An aspartate on a helix of a Pseudomonas DUF1127 domain-containing protein is the landmark of this binding site. It shares a helical surface with a second aspartate, a cluster of phenylalanines and a flanking arginine. Our binder is a nanobody, numbered sequentially rather than by an antibody scheme.

Target: MNRTTAHQLLLLLRRIRYSDPDRAFAQFMRFTGYVDALQDTGAYEAETLRRLDQLGLNAFAQRRGRNLVGE

Starting nanobody: QVQLQESGGGLVQAGGSLRLSCTASGRVGIILSMGWFRQAPGKEREFVATVNTLDGSTDYADSVKGRFTISRDNAKNTVYLQMNSLKPEDTAVYYCAAARGDRIYSESDATYWGQGTQVTVSS

Co-folded model of the target and the binder:
Amino acid sequence: MNRTTAHQLLLLLRRIRYSDPDRAFAQFMRFTGYVDALQDTGAYEAETLRRLDQLGLNAFAQRRGRNLVGE
Amino acid sequence: QVQLQESGGGLVQAGGSLRLSCTASGRVGIILSMGWFRQAPGKEREFVATVNTLDGSTDYADSVKGRFTISRDNAKNTVYLQMNSLKPEDTAVYYCAAARGDRIYSESDATYWGQGTQVTVSS
Repeated sequence: MNRTTAHQLLLLLRRIRYSDPDRAFAQFMRFTGYVDALQDTGAYEAETLRRLDQLGLNAFAQRRGRNLVGE
Repeated sequence: QVQLQESGGGLVQAGGSLRLSCTASGRVGIILSMGWFRQAPGKEREFVATVNTLDGSTDYADSVKGRFTISRDNAKNTVYLQMNSLKPEDTAVYYCAAARGDRIYSESDATYWGQGTQVTVSS
């Protein structure tokens, strides 16, 4: 995985974790859309793509957990 | 890409019980909701039950409420439909559905579908 791709993934994960509550789902969908594009390149193993999905899901679940306490 | 595989259909007497299973594979981390639909011969496919994969919240069609229970095993990426007090009108092909959104109430909400499993309730 090249440095630019890794940097973009980190930025997208941070947007999920630290965005406004109302935007967290949209940021999660943005992350999964980026992983869709990585899948379409054919350059990544299925296991790598699943691990990326899990990182996004974990970030979203953690953000939503804070929302549930305050909402 | 997500694949859904149903199991557990069959023939059962009225008043009996049956448990359907649906296992998701592939990019399962993109799925926020799963559910069950059914289609009786000559009828439109109708919503049965749904579960949110993050908070576990559920909802049911009025026709099955109190008799059917949807549940999820997160570790196995599997949803279940426990069907109790079955009636002949429950006879249908039952379809598992999954979505990237956090709710499934209509066919248009679902992104992925299983092949269906036949449930036949005899009197």

All structures and binding changes here are computed predictions, not observations.

At the start, the nanobody's Arg27 and Arg100 both form salt bridges with that landmark, the target's Asp36. Its Leu32 and Leu54 supply hydrophobic contacts. Each mutant is compared with the baseline, the best design so far, and every swap is in the nanobody's binding loops, CDR1 to CDR3.

## Mutant 1: positions 29 and 52

Problem: What do Gly29→Leu in CDR1 and Asn52→Phe in CDR2 do?

Solution: Predicted affinity is lower. Gly29 only grazes the target's Phe28, Asp53 and Leu57, and Asn52 its Arg64. Larger side chains might crowd these spots, but the mutant has no reliable pose to check.

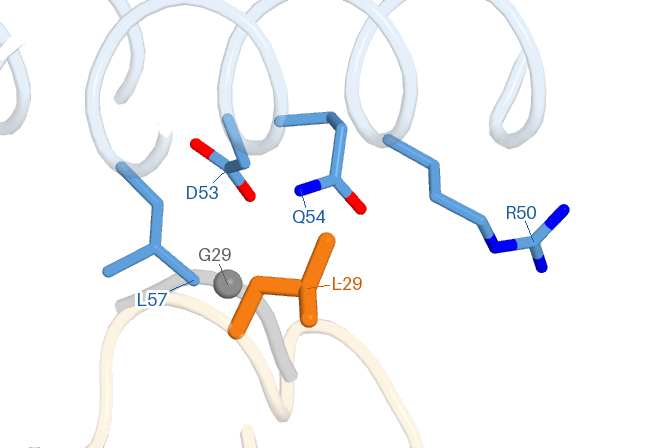
Gly29→Leu near Asp53, Gln54 and Leu57, with the old side chain gray, the new one orange and target residues blue. Dashes in these pictures mark polar contacts in a single prediction; the text goes by what most predictions agree on, which may be fewer bonds.

## Mutant 2: positions 27 and 102

Problem: How about Arg27→Asn in CDR1 with Asp102→Arg in CDR3?

Solution: The pair is predicted to be very damaging, and its placement is uncertain. Arg27 bridges the target's Asp36 and Asp53, which short, neutral asparagine is unlikely to manage. Asp102 has no steady contact to lose, though its replacement may also matter.

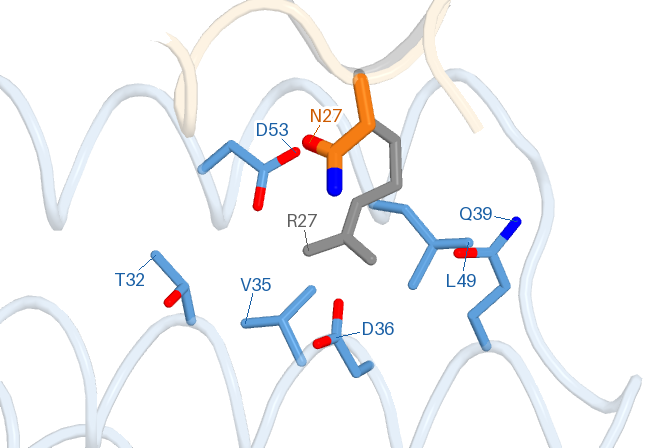
Arg27→Asn laid onto the earlier pose, near target Asp36, Gln39 and Asp53.

## Mutant 3: positions 30 and 55

Problem: What follows from Ile30→Ser in CDR1 and Asp55→Gly in CDR2?

Solution: The modelled interface improves, making this the baseline. Ile30's packing on the target's Thr32 and Asp55's salt bridge to its Arg64 give way to glancing contacts. Meanwhile, the nanobody's Arg27 gains packing on Gln39 and Asp53, and its Asn52 hydrogen-bonds to Arg64. Smaller residues may let the loops settle better, but neither swap can take sole credit.

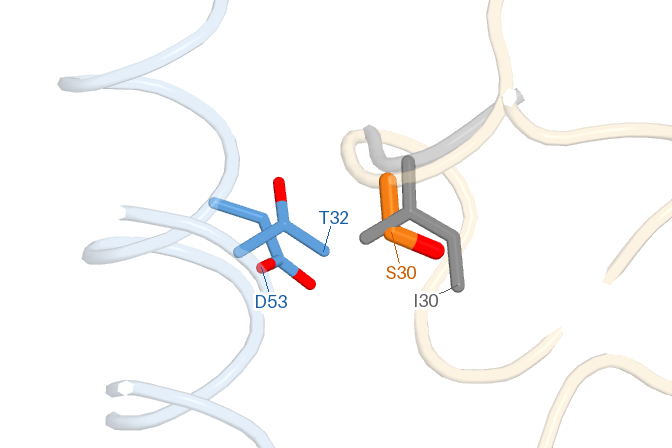
Ile30→Ser beside target Thr32 and Asp53.

## Mutant 4: two phenylalanines

Problem: Do Gly29→Phe and Asn52→Phe suit the site?

Solution: This mutant scores far below the baseline, with no trustworthy pose. Phenylalanine cannot keep Asn52's side-chain hydrogen bonding with the target's Arg64, and a ring at 29 may be too bulky.

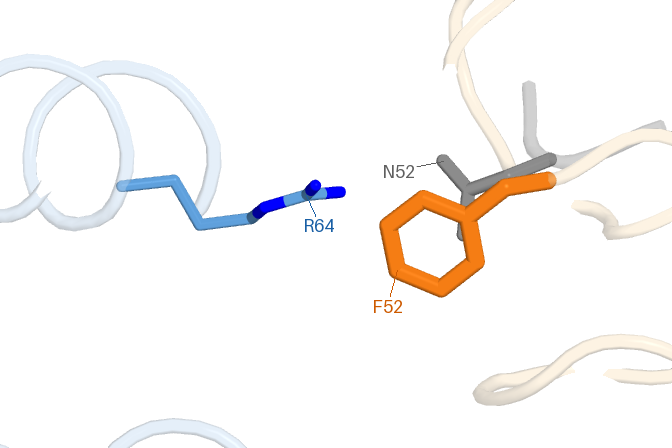
Asn52→Phe overlaid on the earlier pose, beside target Arg64.

## Mutant 5: leucine at 29

Problem: What does Gly29→Leu do alone?

Solution: It is predicted to be harmful. Leucine packs against the target's Asp53, Gln54 and Leu57, where glycine made little contact, but the nanobody's Asn52 loses its hydrogen bond to Arg64. Filling space is evidently not enough.

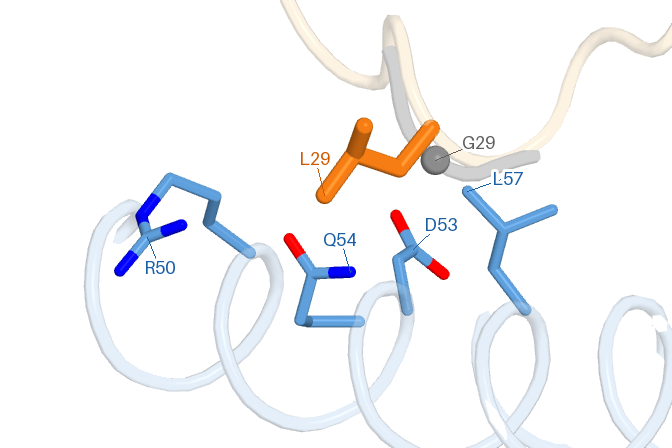
Gly29→Leu among target Arg50, Asp53, Gln54 and Leu57.

## Mutant 6: positions 30 and 32

Problem: How does CDR1 take Ser30→Glu and Leu32→Ile?

Solution: Predicted affinity is much lower, and the pose is unresolved. Ser30 lies near the target's Asp53, which could repel glutamate. Leu32 nestles against its Phe25, Phe28 and Phe60, where isoleucine's different branching may fit poorly.

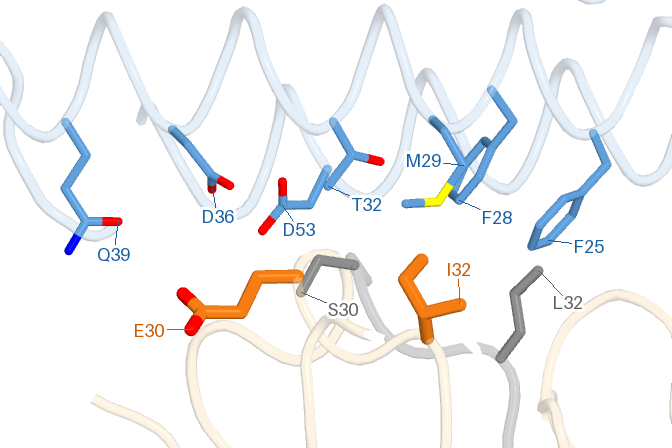
Leu32→Ile and Ser30→Glu near target Phe25, Phe28, Thr32 and Asp53.

## Mutant 7: proline at 29

Problem: What about Gly29→Pro?

Solution: The swap is predicted to be advantageous and joins the baseline. Proline packs on the target's Asp53, Gln54 and Leu57, and the nanobody's framework Gln1 gains a backbone hydrogen bond with Gln39. Arg27's packing on Gln39 and Asn52's bond to Arg64 disappear.

Leucine touches the same three residues and also loses the Asn52 bond, so those contacts cannot explain the difference. Proline's compact ring may instead hold the loop in a suitable shape.

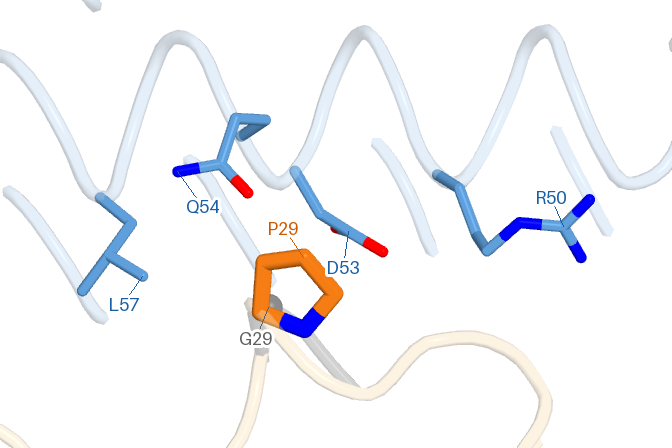
Gly29→Pro facing target Asp53, Gln54 and Leu57.

## Mutant 8: positions 100 and 101

Problem: What happens with Arg100→Lys and Gly101→Ser in CDR3?

Solution: The modelled interface deteriorates sharply. Lysine keeps arginine's contact with the target's Met29 and salt bridge to Asp36, but loses Thr32. Serine, like glycine, just brushes Phe25. Elsewhere, the nanobody's Leu32 loses Phe60, while Gln1 gains packing on Gln39. Preserving the charge does not appear to preserve the fit, though either swap could be responsible.

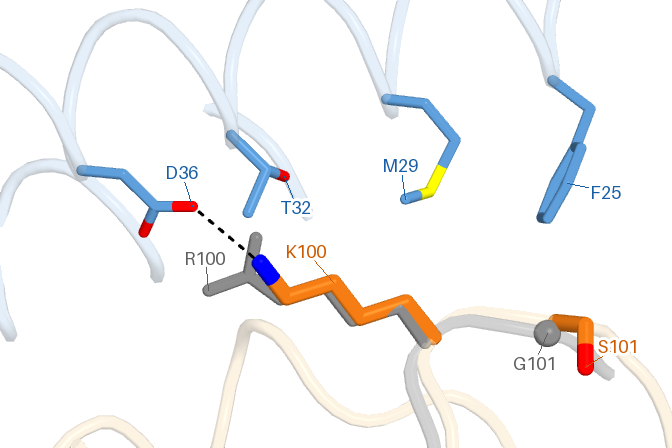
Arg100→Lys and Gly101→Ser near target Phe25, Met29, Thr32 and Asp36.

## Mutant 9: asparagine at 26

Problem: How does Gly26→Asn in CDR1 fare?

Solution: It scores far below the baseline and cannot be placed with confidence. Gly26 scarcely meets the target's Arg50, so contacts explain little. The loop may need a backbone bend that glycine adopts most easily.

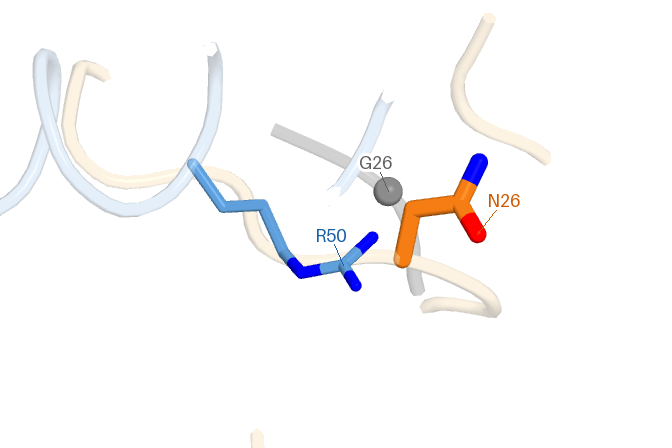
Gly26→Asn laid onto the earlier pose, beside target Arg50.

## Mutant 10: positions 29 and 100

Problem: What comes of Pro29→Val with Arg100→Asp?

Solution: Together they are predicted to be very harmful, leaving the pose in doubt. Valine gives up the ring that rests on the target's Leu57, and aspartate puts negative charge where Arg100 pairs with Asp36. Repulsion is a plausible contributor.

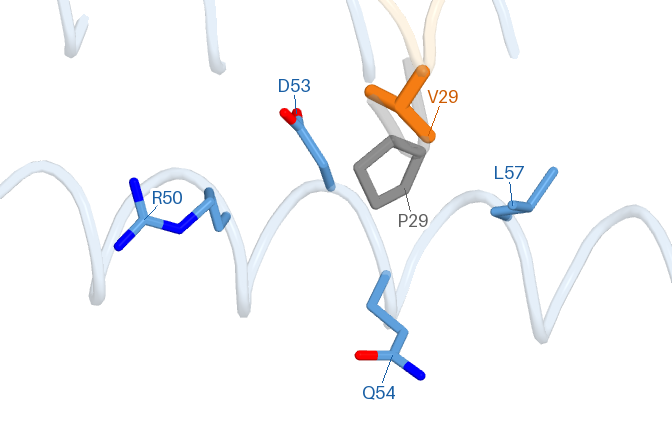
Pro29→Val near target Asp53, Gln54 and Leu57.

## Mutant 11: positions 29 and 32

Problem: Are Pro29→Asn and Leu32→Tyr a match for this surface?

Solution: Predicted affinity is far lower, with no dependable pose. Asparagine removes proline's backbone constraint, while tyrosine brings extra bulk and a hydroxyl to Leu32's place among the target's phenylalanines. Either could upset CDR1.

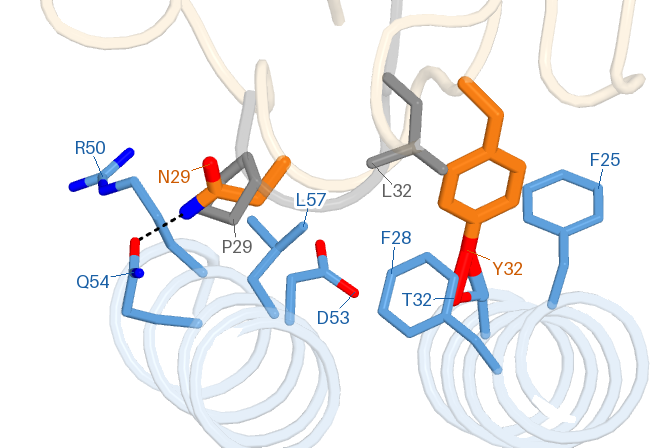
Pro29→Asn and Leu32→Tyr near target Phe25, Phe28, Asp53 and Leu57.

## Mutant 12: positions 27 and 55

Problem: What is the effect of Arg27→Ser and Gly55→Pro?

Solution: The modelled interface deteriorates badly, and the pose becomes uncertain. Serine lacks the reach and charge for Arg27's salt bridges. Gly55 has no steady target contact by now, but proline could distort CDR2.

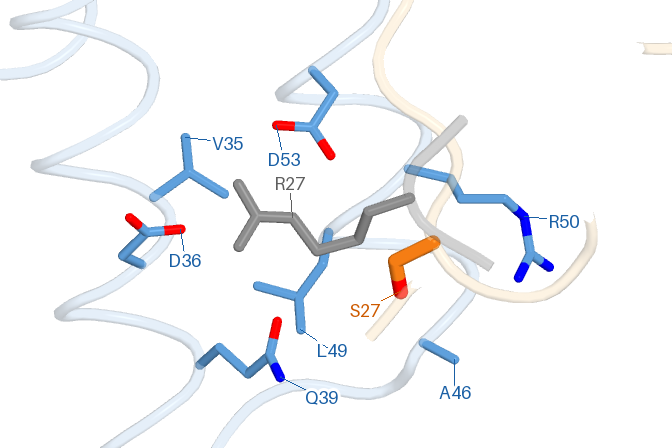
Arg27→Ser overlaid on the earlier pose, near target Asp36, Gln39 and Asp53.

## Mutant 13: histidine at 27

Problem: Can Arg27→His serve on its own?

Solution: The swap is predicted to be highly damaging, and no convincing pose emerges. Arg27 packs on the target's Val35, hydrogen-bonds to Gln39 and bridges Asp36 and Asp53. Histidine, shorter and mostly neutral, probably cannot span this network.

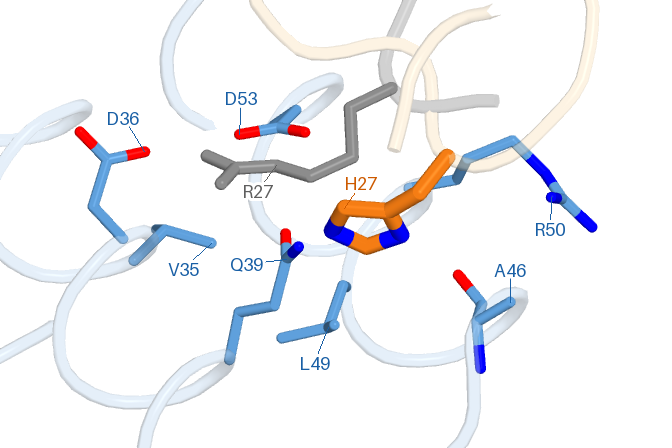
Arg27→His laid onto the earlier pose, among target Val35, Asp36, Gln39 and Asp53.

## Mutant 14: glutamate at 27

Problem: And Arg27→Glu?

Solution: It scores far below the baseline, without a reliable placement. In arginine's spot, glutamate would sit between the target's Asp36 and Asp53, presumably turning attraction into repulsion.

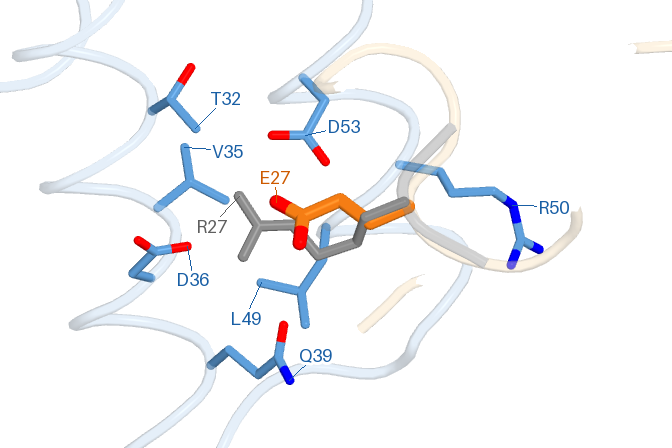
Arg27→Glu overlaid on the earlier pose, near target Asp36 and Asp53.

## Mutant 15: positions 26 and 27

Problem: What do Gly26→Ala and Arg27→Phe bring?

Solution: Predicted affinity is much lower, and the binding geometry is unclear. Phenylalanine offers bulk but no charge for the target's aspartates, and alanine may restrict the bend at 26.

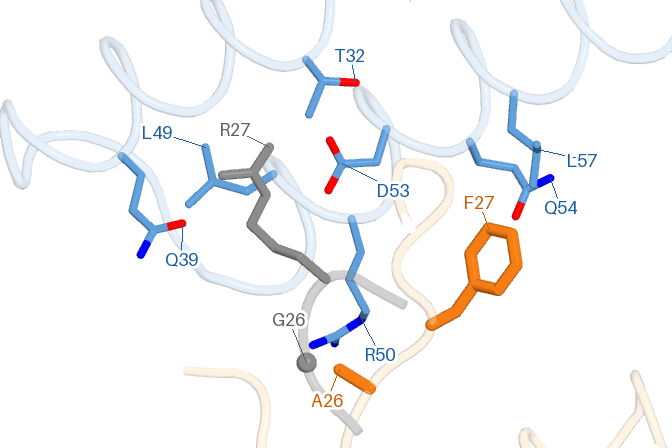
Arg27→Phe and Gly26→Ala laid onto the earlier pose, near target Gln39, Arg50 and Asp53.

## Mutant 16: two serines

Problem: How do Gly26→Ser and Arg100→Ser perform?

Solution: This pair is predicted to be severely harmful, with a doubtful pose. Serine cannot supply Arg100's salt bridge to the target's Asp36 and has little surface for Met29 and Thr32. Losing Gly26 may also contribute.

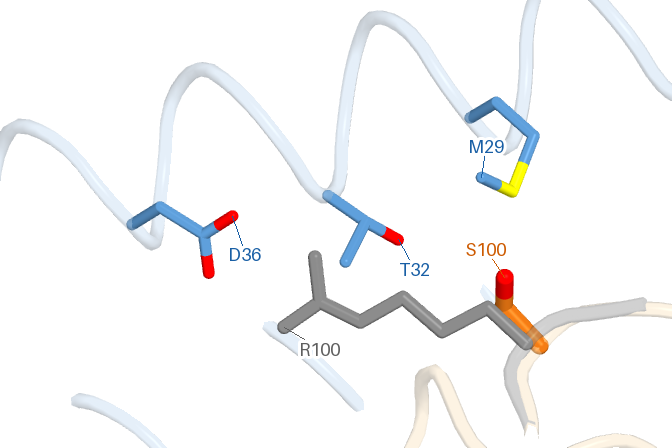
Arg100→Ser overlaid on the earlier pose, near target Met29, Thr32 and Asp36.

## Mutant 17: glutamine at 54

Problem: What does Leu54→Gln do in CDR2?

Solution: The modelled interface deteriorates greatly, and no firm pose is found. Leu54 lies against the target's Leu57, Phe60, Ala61 and Arg64. A polar amide is probably a poor partner for this largely hydrophobic patch.

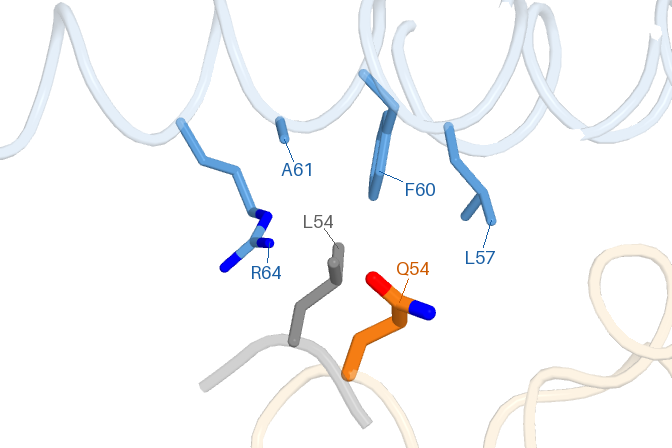
Leu54→Gln beside target Leu57, Phe60, Ala61 and Arg64.

## Mutant 18: isoleucine at 29

Problem: How does Pro29→Ile compare?

Solution: Isoleucine scores far below proline, with its placement uncertain. Hydrophobic bulk alone does not seem to replace the ring against the target's Asp53, Gln54 and Leu57, which fits a role for loop shape.

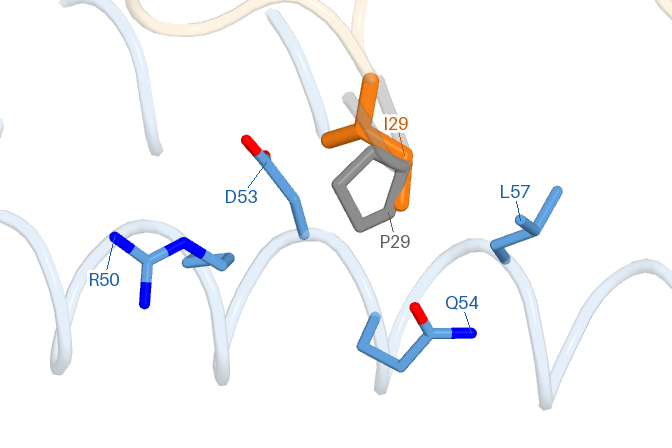
Pro29→Ile near target Arg50, Asp53, Gln54 and Leu57.

## Mutant 19: glutamate at 102

Problem: What does Asp102→Glu change in CDR3?

Solution: Predicted affinity is higher, and the swap enters the baseline. Aspartate has no steady contact, whereas glutamate packs on the target's Phe25 and forms a salt bridge with Arg64. One extra methylene apparently brings the charge within reach. The nanobody's Gln1 also trades its backbone hydrogen bond with Gln39 for packing.

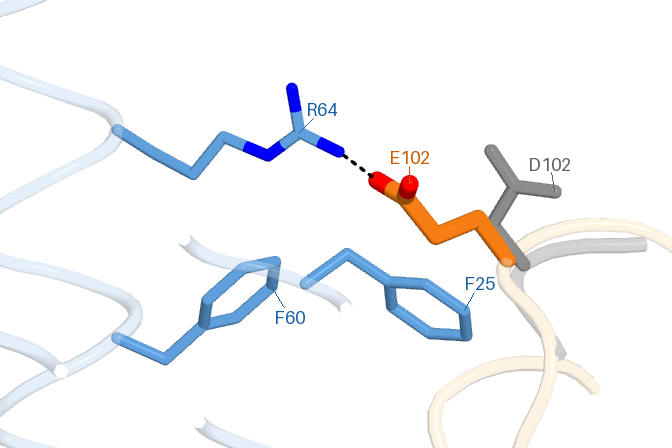
Asp102→Glu near target Phe25, Phe60 and Arg64.

## What the target wants

The best design carries Gly29→Pro, Ile30→Ser, Asp55→Gly and Asp102→Glu. It scores far above the start and has a confidently modelled interface.

Final nanobody: QVQLQESGGGLVQAGGSLRLSCTASGRVPSILSMGWFRQAPGKEREFVATVNTLGGSTDYADSVKGRFTISRDNAKNTVYLQMNSLKPEDTAVYYCAAARGERIYSESDATYWGQGTQVTVSS

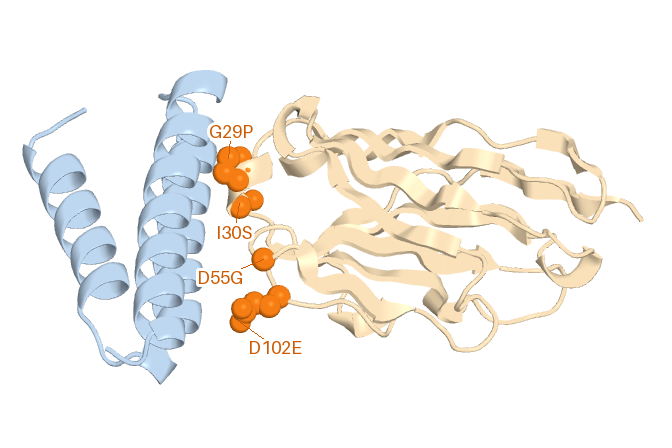
The final complex, with the target pale blue, the nanobody pale orange and side chains that differ from the start as orange spheres.

The predictions favor long, charged side chains on the nanobody: Arg27 between the target's Asp36 and Asp53, Glu102 reaching its Arg64, and probably Arg100 over its Met29, Thr32 and Asp36. They also favor hydrophobic Leu54 against the target's Phe60 and Ala61, and probably Leu32 in its phenylalanine cluster. The cases for Arg100 and Leu32 are less certain, because both change only alongside other swaps.

For loop shape, the predictions favor Gly26 and Pro29, with small Ser30 and Gly55 supported as a pair. They argue against replacing Arg27 or Gly26, putting leucine or isoleucine at 29, or making position 54 polar.